# Nanobody variants against a YdhG-like domain-containing protein

The target is a YdhG-like domain-containing protein from Salisediminibacterium halotolerans.

Target sequence: MIEFYEYLQHIDNEHHREKVADILQWLKAEYPQLDAQMKWNTPMFTDSGSFIIGLSTAKGHISIALEQDVIAQFEEAIEQAGYSQTERMFRIRWGEDVDYDLLKKIVDEAIEKKQGQTTFWQ

Starting nanobody, numbered sequentially along the chain: DVQLVESGGGLVQPGGSLRLSCAASGDTFRSAFFGWYRQAPGKQRELVATILSSGSTDYADSVKGRFTISRDNAKNTVYLQMNSLRPEDTAVYYCNALARTRGGPSENYWGQGTLVTVSS

Backbone model:
Amino acid sequence: MIEFYEYLQHIDNEHHREKVADILQWLKAEYPQLDAQMKWNTPMFTDSGSFIIGLSTAKGHISIALEQDVIAQFEEAIEQAGYSQTERMFRIRWGEDVDYDLLKKIVDEAIEKKQGQTTFWQ
Amino acid sequence: DVQLVESGGGLVQPGGSLRLSCAASGDTFRSAFFGWYRQAPGKQRELVATILSSGSTDYADSVKGRFTISRDNAKNTVYLQMNSLRPEDTAVYYCNALARTRGGPSENYWGQGTLVTVSS
Repeated sequence: MIEFYEYLQHIDNEHHREKVADILQWLKAEYPQLDAQMKWNTPMFTDSGSFIIGLSTAKGHISIALEQDVIAQFEEAIEQAGYSQTERMFRIRWGEDVDYDLLKKIVDEAIEKKQGQTTFWQ
Repeated sequence: DVQLVESGGGLVQPGGSLRLSCAASGDTFRSAFFGWYRQAPGKQRELVATILSSGSTDYADSVKGRFTISRDNAKNTVYLQMNSLRPEDTAVYYCNALARTRGGPSENYWGQGTLVTVSS
């Protein structure tokens, strides 16, 4: 959590901070090949410089940022997990459980789609 | 209203070991995140180890495999076990806590630091 410790310091609510920390630690543990970094004051994971997944917070939820084609591919699964979404993110409300099985499928696919790419955006 | 007191620094030869302690006061130790920072003369302060309230740990590459952070919730104390010390580990080591005061927002708390000198 070296990369994100100071980011976590800005999350005032203890429950919110723990929930964000759990997701970030899970991503680091599950995907040690991804580069964990702060970009635009936001936790982000990249593969050879290409954006894979990002995390931000709002008053009511965590926002999970992804490329549009990844969101579109998982639209039904995200809805079935109970998460609202836009074209570029889905939202996990603070009181909702994190569906790590779904996250794994999403991140695995995002990595696959970015193979060989070195530009940040698609 | 959290107070942190570091101890255990000193002079040690290369290859030696030290254990730093960070004694925390206050009523939110169990939910706090802790970090060890170090600052060498003329350099910026760097975060070298973290331990979350869950017990999950992480380390800077420069200390991985040599340093171990741990916490003892019963003693309200965080430790940094430093093994295989090198001259470049010479620094003032600071304990940091991210903790919420009762009824207030989370704040950063810092100890005054403990000096570690690694020299022949």

All structures and binding effects described here are predicted by computation, not measured in a laboratory.

## 1. S106T

S106, in the binder's CDR3, hydrogen-bonds to target R17. Owing to S106T, the complex is predicted to strengthen, and this variant becomes the current lead.

Threonine keeps the R17 bond, rests against target Q9, and adds hydrogen bonds to target D12 and the I11 backbone. Its branched side chain may steady CDR3 against this target loop.

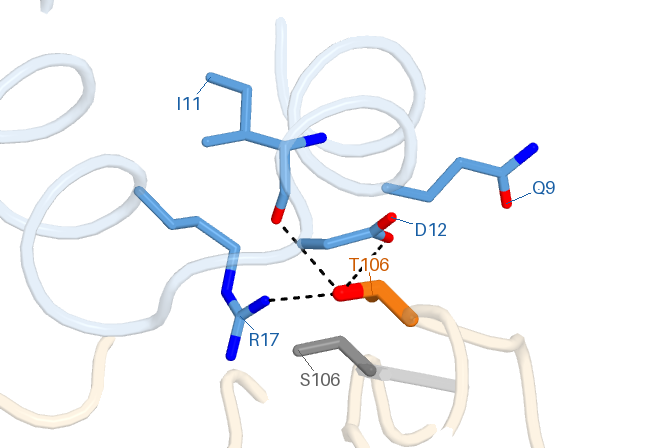
S106T, with the old side chain gray, the new one orange, and target Q9, I11, D12 and R17 blue. Here and below, any dashes link polar atoms that lie close in one sampled model; a bond that most other predictions lack is treated as absent in the text.

## 2. D58Y+L98W

Binder D58, in CDR2, lies against target M1 and I2, hydrogen-bonds to their backbone, and forms a salt bridge with K28, despite the nearby acidic E3. Binder L98, in CDR3, contacts target Y5 and Q9. The predicted affinity conferred by D58Y+L98W falls far below that of the current lead.

The nanobody no longer settles into a reliable pose. Lost charge or added bulk could be responsible, and the two mutations' effects cannot be separated.

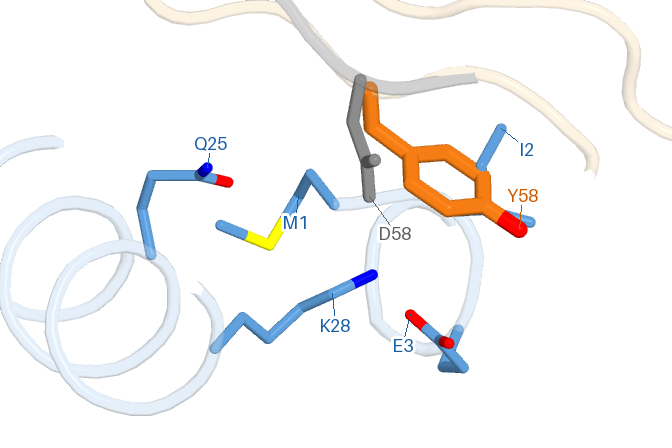
D58Y overlaid on the earlier pose, with target M1, I2, E3, Q25 and K28.

## 3. F34D

Binder F34, in CDR1, only grazes target Y5. In the F34D variant, predicted recognition of the target is poorer.

Aspartate also grazes Y5, but nearby contacts rearrange, and binder F33 loses its packing against target E18 and A21. Position 34 probably faces the nanobody's core, where a charge could unsettle CDR1.

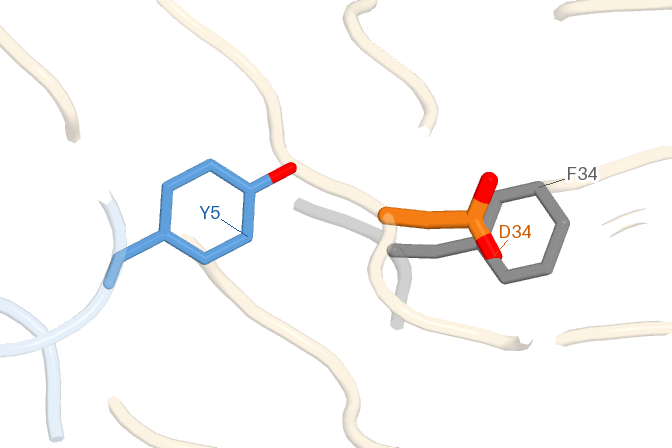
F34D beside target Y5.

## 4. D58T

Let's talk about D58T, which changes only the binder aspartate that holds target M1, I2 and K28. It severely hurts predicted binding.

No dependable pose emerges, so replacing D58 is enough to disrupt the modelled complex. A neutral hydroxyl presumably cannot stand in for a carboxylate that links backbone amides and a lysine.

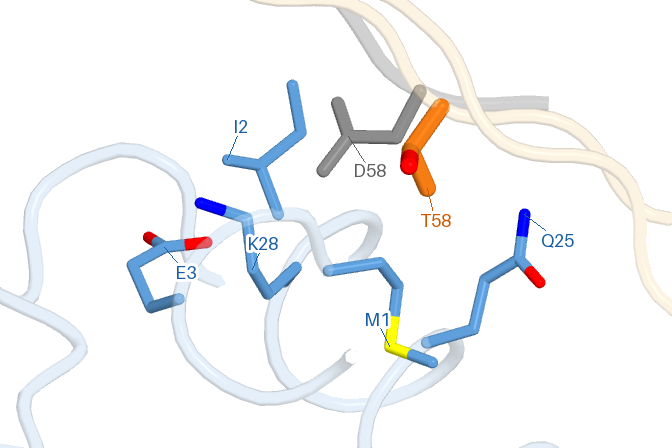
D58T with target M1, I2, E3, Q25 and K28.

## 5. Y59H

Binder Y59, in CDR2, makes only glancing contact with target I2. With Y59H, the modelled complex stays about as strong as before, and the mutation is not kept.

Histidine is equally peripheral, which probably explains the tolerance, although contacts shift around binder T50 and T106.

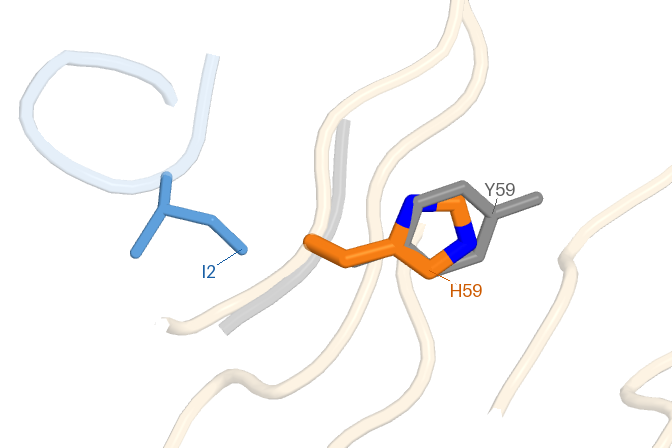
Y59H beside target I2.

## 6. S56A+T101S

Neither binder S56, in CDR2, nor T101, in CDR3, touches the target consistently. The predicted affinity conferred by S56A+T101S exceeds that of the current lead, so both mutations join S106T.

A56 now sits against target Q25, while S101 still has no regular partner and binder T106 loses a hydrogen bond to target D12. The alanine's new packing is a plausible cause, but neither mutation is tested alone.

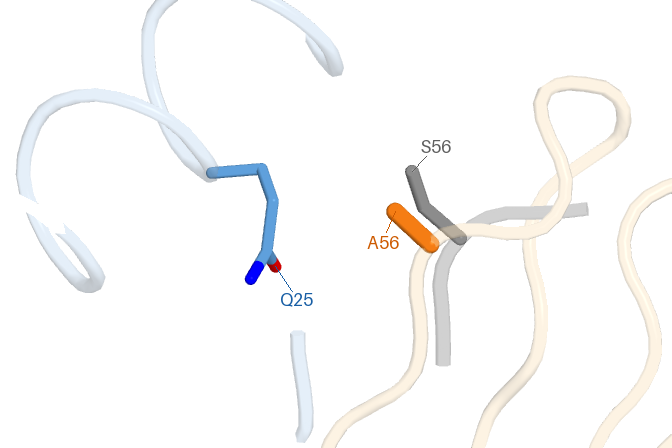
S56A beside target Q25.

## 7. L52I

Binder L52, in CDR2, leans on target M1. In the L52I variant, predicted recognition is essentially unchanged, and the current lead stands.

Isoleucine only brushes target M1, A21 and D22, suggesting that leucine's closer fit to M1 contributes little.

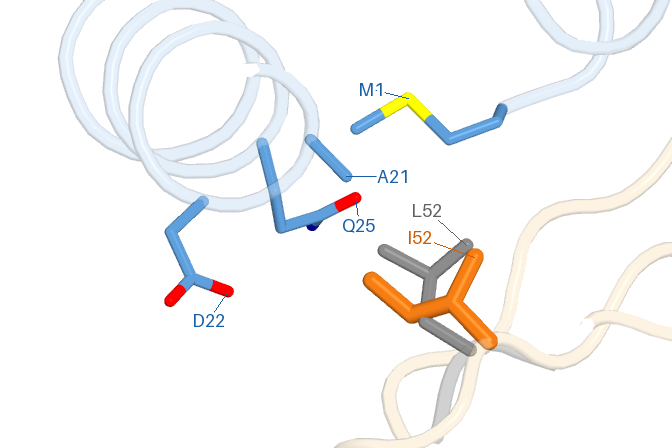
L52I with target M1, A21, D22 and Q25.

## 8. S31K

Consider S31K, which replaces a CDR1 serine that hydrogen-bonds to target E14. It leaves predicted binding about the same and is not carried forward.

Lysine lies along E14 and forms a salt bridge with it. The cost of desolvating and ordering a long side chain may cancel that attraction.

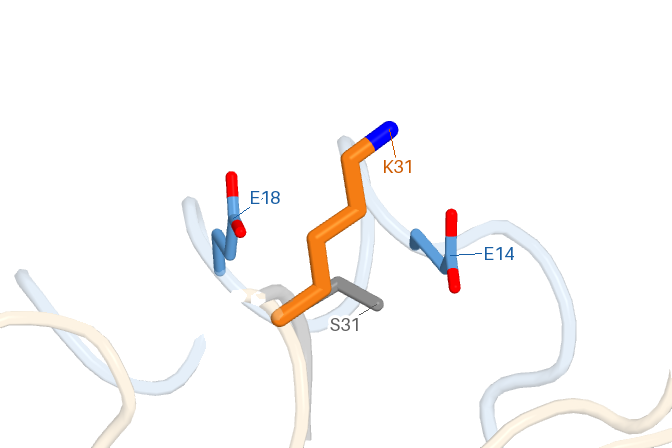
S31K with target E14 and E18.

## 9. F34L+S53G

Binder F34 scarcely reaches target Y5, while S53, in CDR2, hydrogen-bonds to target E18. Owing to F34L+S53G, the modelled complex weakens greatly.

Leucine remains marginal to Y5, and glycine gives up the E18 bond. Binder T50 also loses packing with target M1, and binder N96 and L98 lose contacts with Y5. The missing hydroxyl, a looser CDR2 or altered core packing could each contribute.

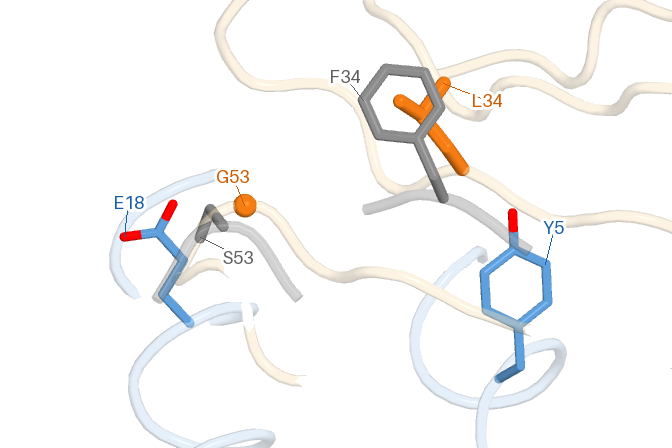
F34L+S53G with target Y5 and E18.

## 10. D58M+L98Q

In the current lead, D58 engages target M1, I2 and K28, and L98 rests on target Y5. The predicted affinity conferred by D58M+L98Q trails that of the current lead by a wide margin.

The binder cannot be placed with any certainty. Given D58T, losing the carboxylate may be sufficient, so the effect of L98Q remains unknown.

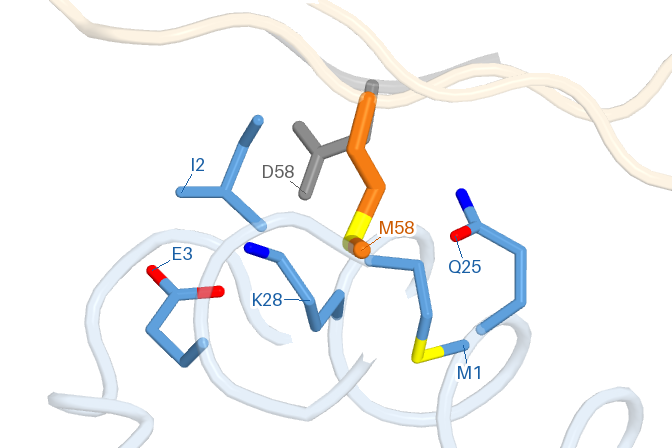
D58M overlaid on the earlier pose, with target M1, I2, E3, Q25 and K28.

## 11. S31G+S53E

Binder S31 and S53 hydrogen-bond to target E14 and E18, respectively. In the S31G+S53E variant, predicted recognition is far poorer.

G31 merely skims target E14 and R17, while E53 brings a negative charge close to both glutamates. Binder T50, L98 and T106 also lose packing. Repulsion from this acidic stretch of helix is a likely cause, though losing either serine may matter too.

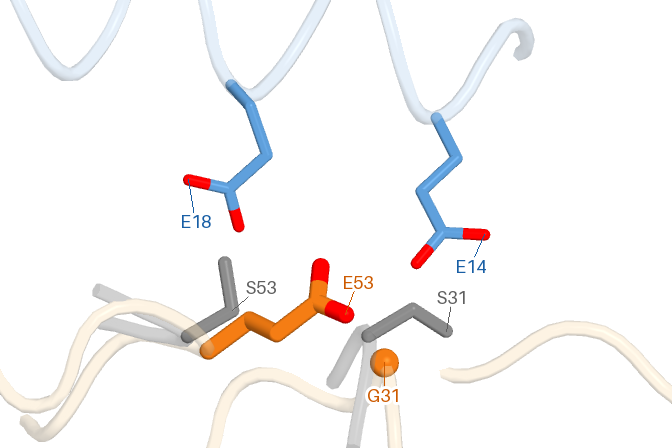
S31G+S53E with target E14 and E18.

## 12. T50S

Let's talk about T50S, which trims a CDR2 threonine nestled among target M1, I2 and Y5. It sharply reduces predicted binding.

Serine keeps only the Y5 contact, and binder N96 loses its backbone hydrogen bond to Y5. Threonine's methyl group appears to fill a small hydrophobic space that serine leaves empty.

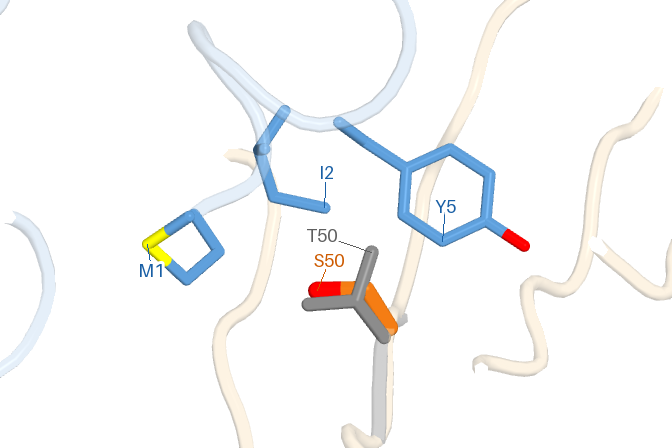
T50S with target M1, I2 and Y5.

## 13. L98I

Binder L98 packs against target Y5 alone in the current lead. Owing to L98I, the complex is predicted to strengthen, and the mutation is kept.

Isoleucine contacts target Y5, Q9 and R17. Binder R100 gains a salt bridge to target D12, and binder N108 gains packing against Q9. Binder T106 regains a D12 hydrogen bond but loses the one to the I11 backbone. Branching closer to the main chain seems to seat CDR3 better.

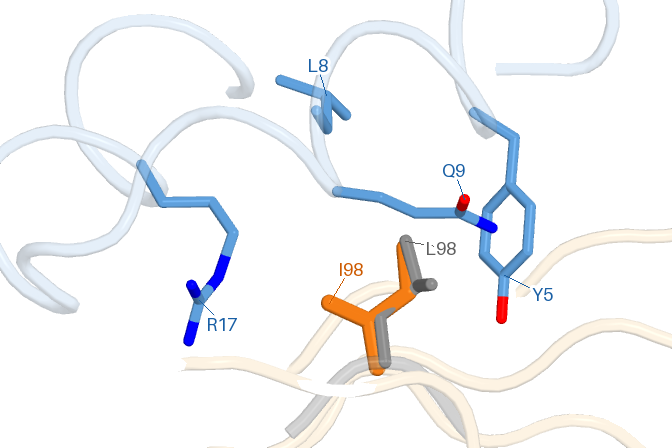
L98I with target Y5, L8, Q9 and R17.

## 14. D58F

Binder D58 still ties the backbone of target M1 and I2 to K28. The computed affinity conferred by D58F lags far behind that of the current lead.

The nanobody adopts a different pose, with F58 against target Q25, W26 and A29. These contacts apparently cannot make up for the lost polar anchor.

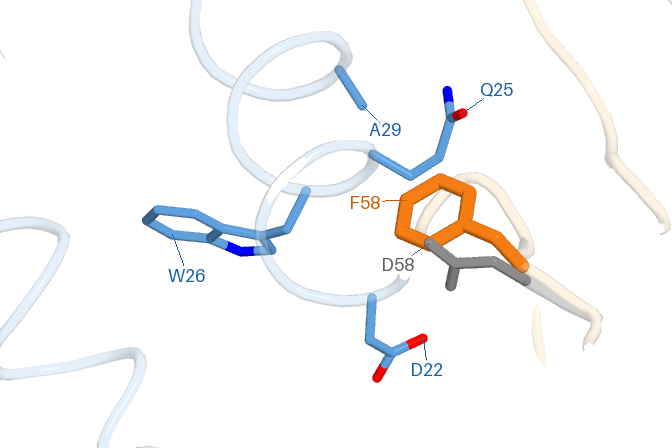
D58F with target D22, Q25, W26 and A29, the earlier binder overlaid on the variant's pose.

## 15. T50Y

Binder T50 touches target M1, I2 and Y5 and hydrogen-bonds to the M1 backbone. In the T50Y variant, predicted recognition is much poorer.

Tyrosine retains I2 and Y5 but lets go of M1. Binder L52 and D58 also lose packing against M1 and I2, respectively. The ring probably crowds the target's N-terminus, and together with T50S this suggests a site sized for threonine.

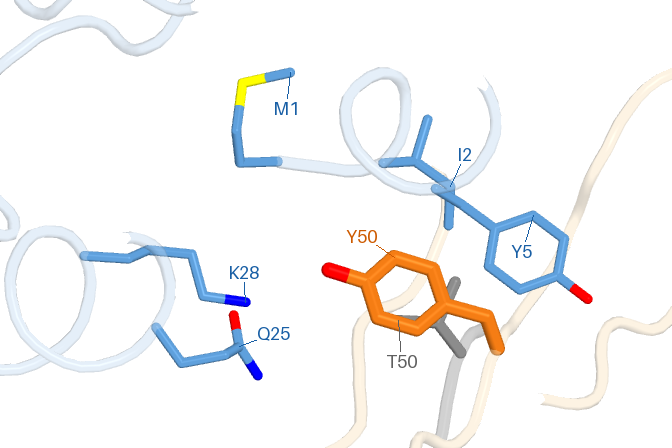
T50Y with target M1, I2, Y5, Q25 and K28.

## What the target wants from a binder

The best design is S56A+L98I+T101S+S106T. It is predicted to bind far better than the starting nanobody, with a confidently modelled interface.

Final sequence: DVQLVESGGGLVQPGGSLRLSCAASGDTFRSAFFGWYRQAPGKQRELVATILSSGATDYADSVKGRFTISRDNAKNTVYLQMNSLRPEDTAVYYCNAIARSRGGPTENYWGQGTLVTVSS

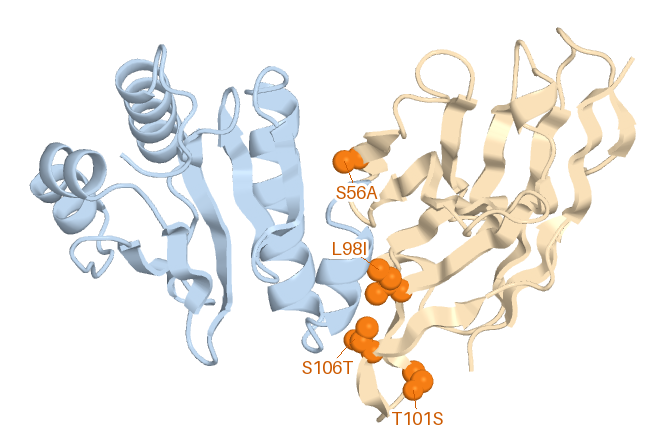
The final complex, with the target pale blue, the binder pale orange and the mutated side chains as orange spheres.

At the target's N-terminus, the predictions favor aspartate at binder position 58, bridging the M1 and I2 backbone to K28, and a snug threonine at 50. Target Y5 is a hub, surrounded by binder Y37, L47, T50, N96 and I98 and hydrogen-bonded to the backbone of binder F33 and G35.

In CDR3, they favor beta-branched residues: isoleucine at 98 against target Y5, Q9 and R17, and threonine at 106 bonding to D12 and R17. Serine at 53 facing target E18 and alanine at 56 facing Q25 also look favorable, though that evidence comes from paired mutations. S31K, L52I and Y59H are tolerated without gain.

The predictions argue against removing the charge at binder position 58, shrinking or greatly enlarging residue 50, placing aspartate at 34, and probably bringing an acidic side chain near target E14 and E18.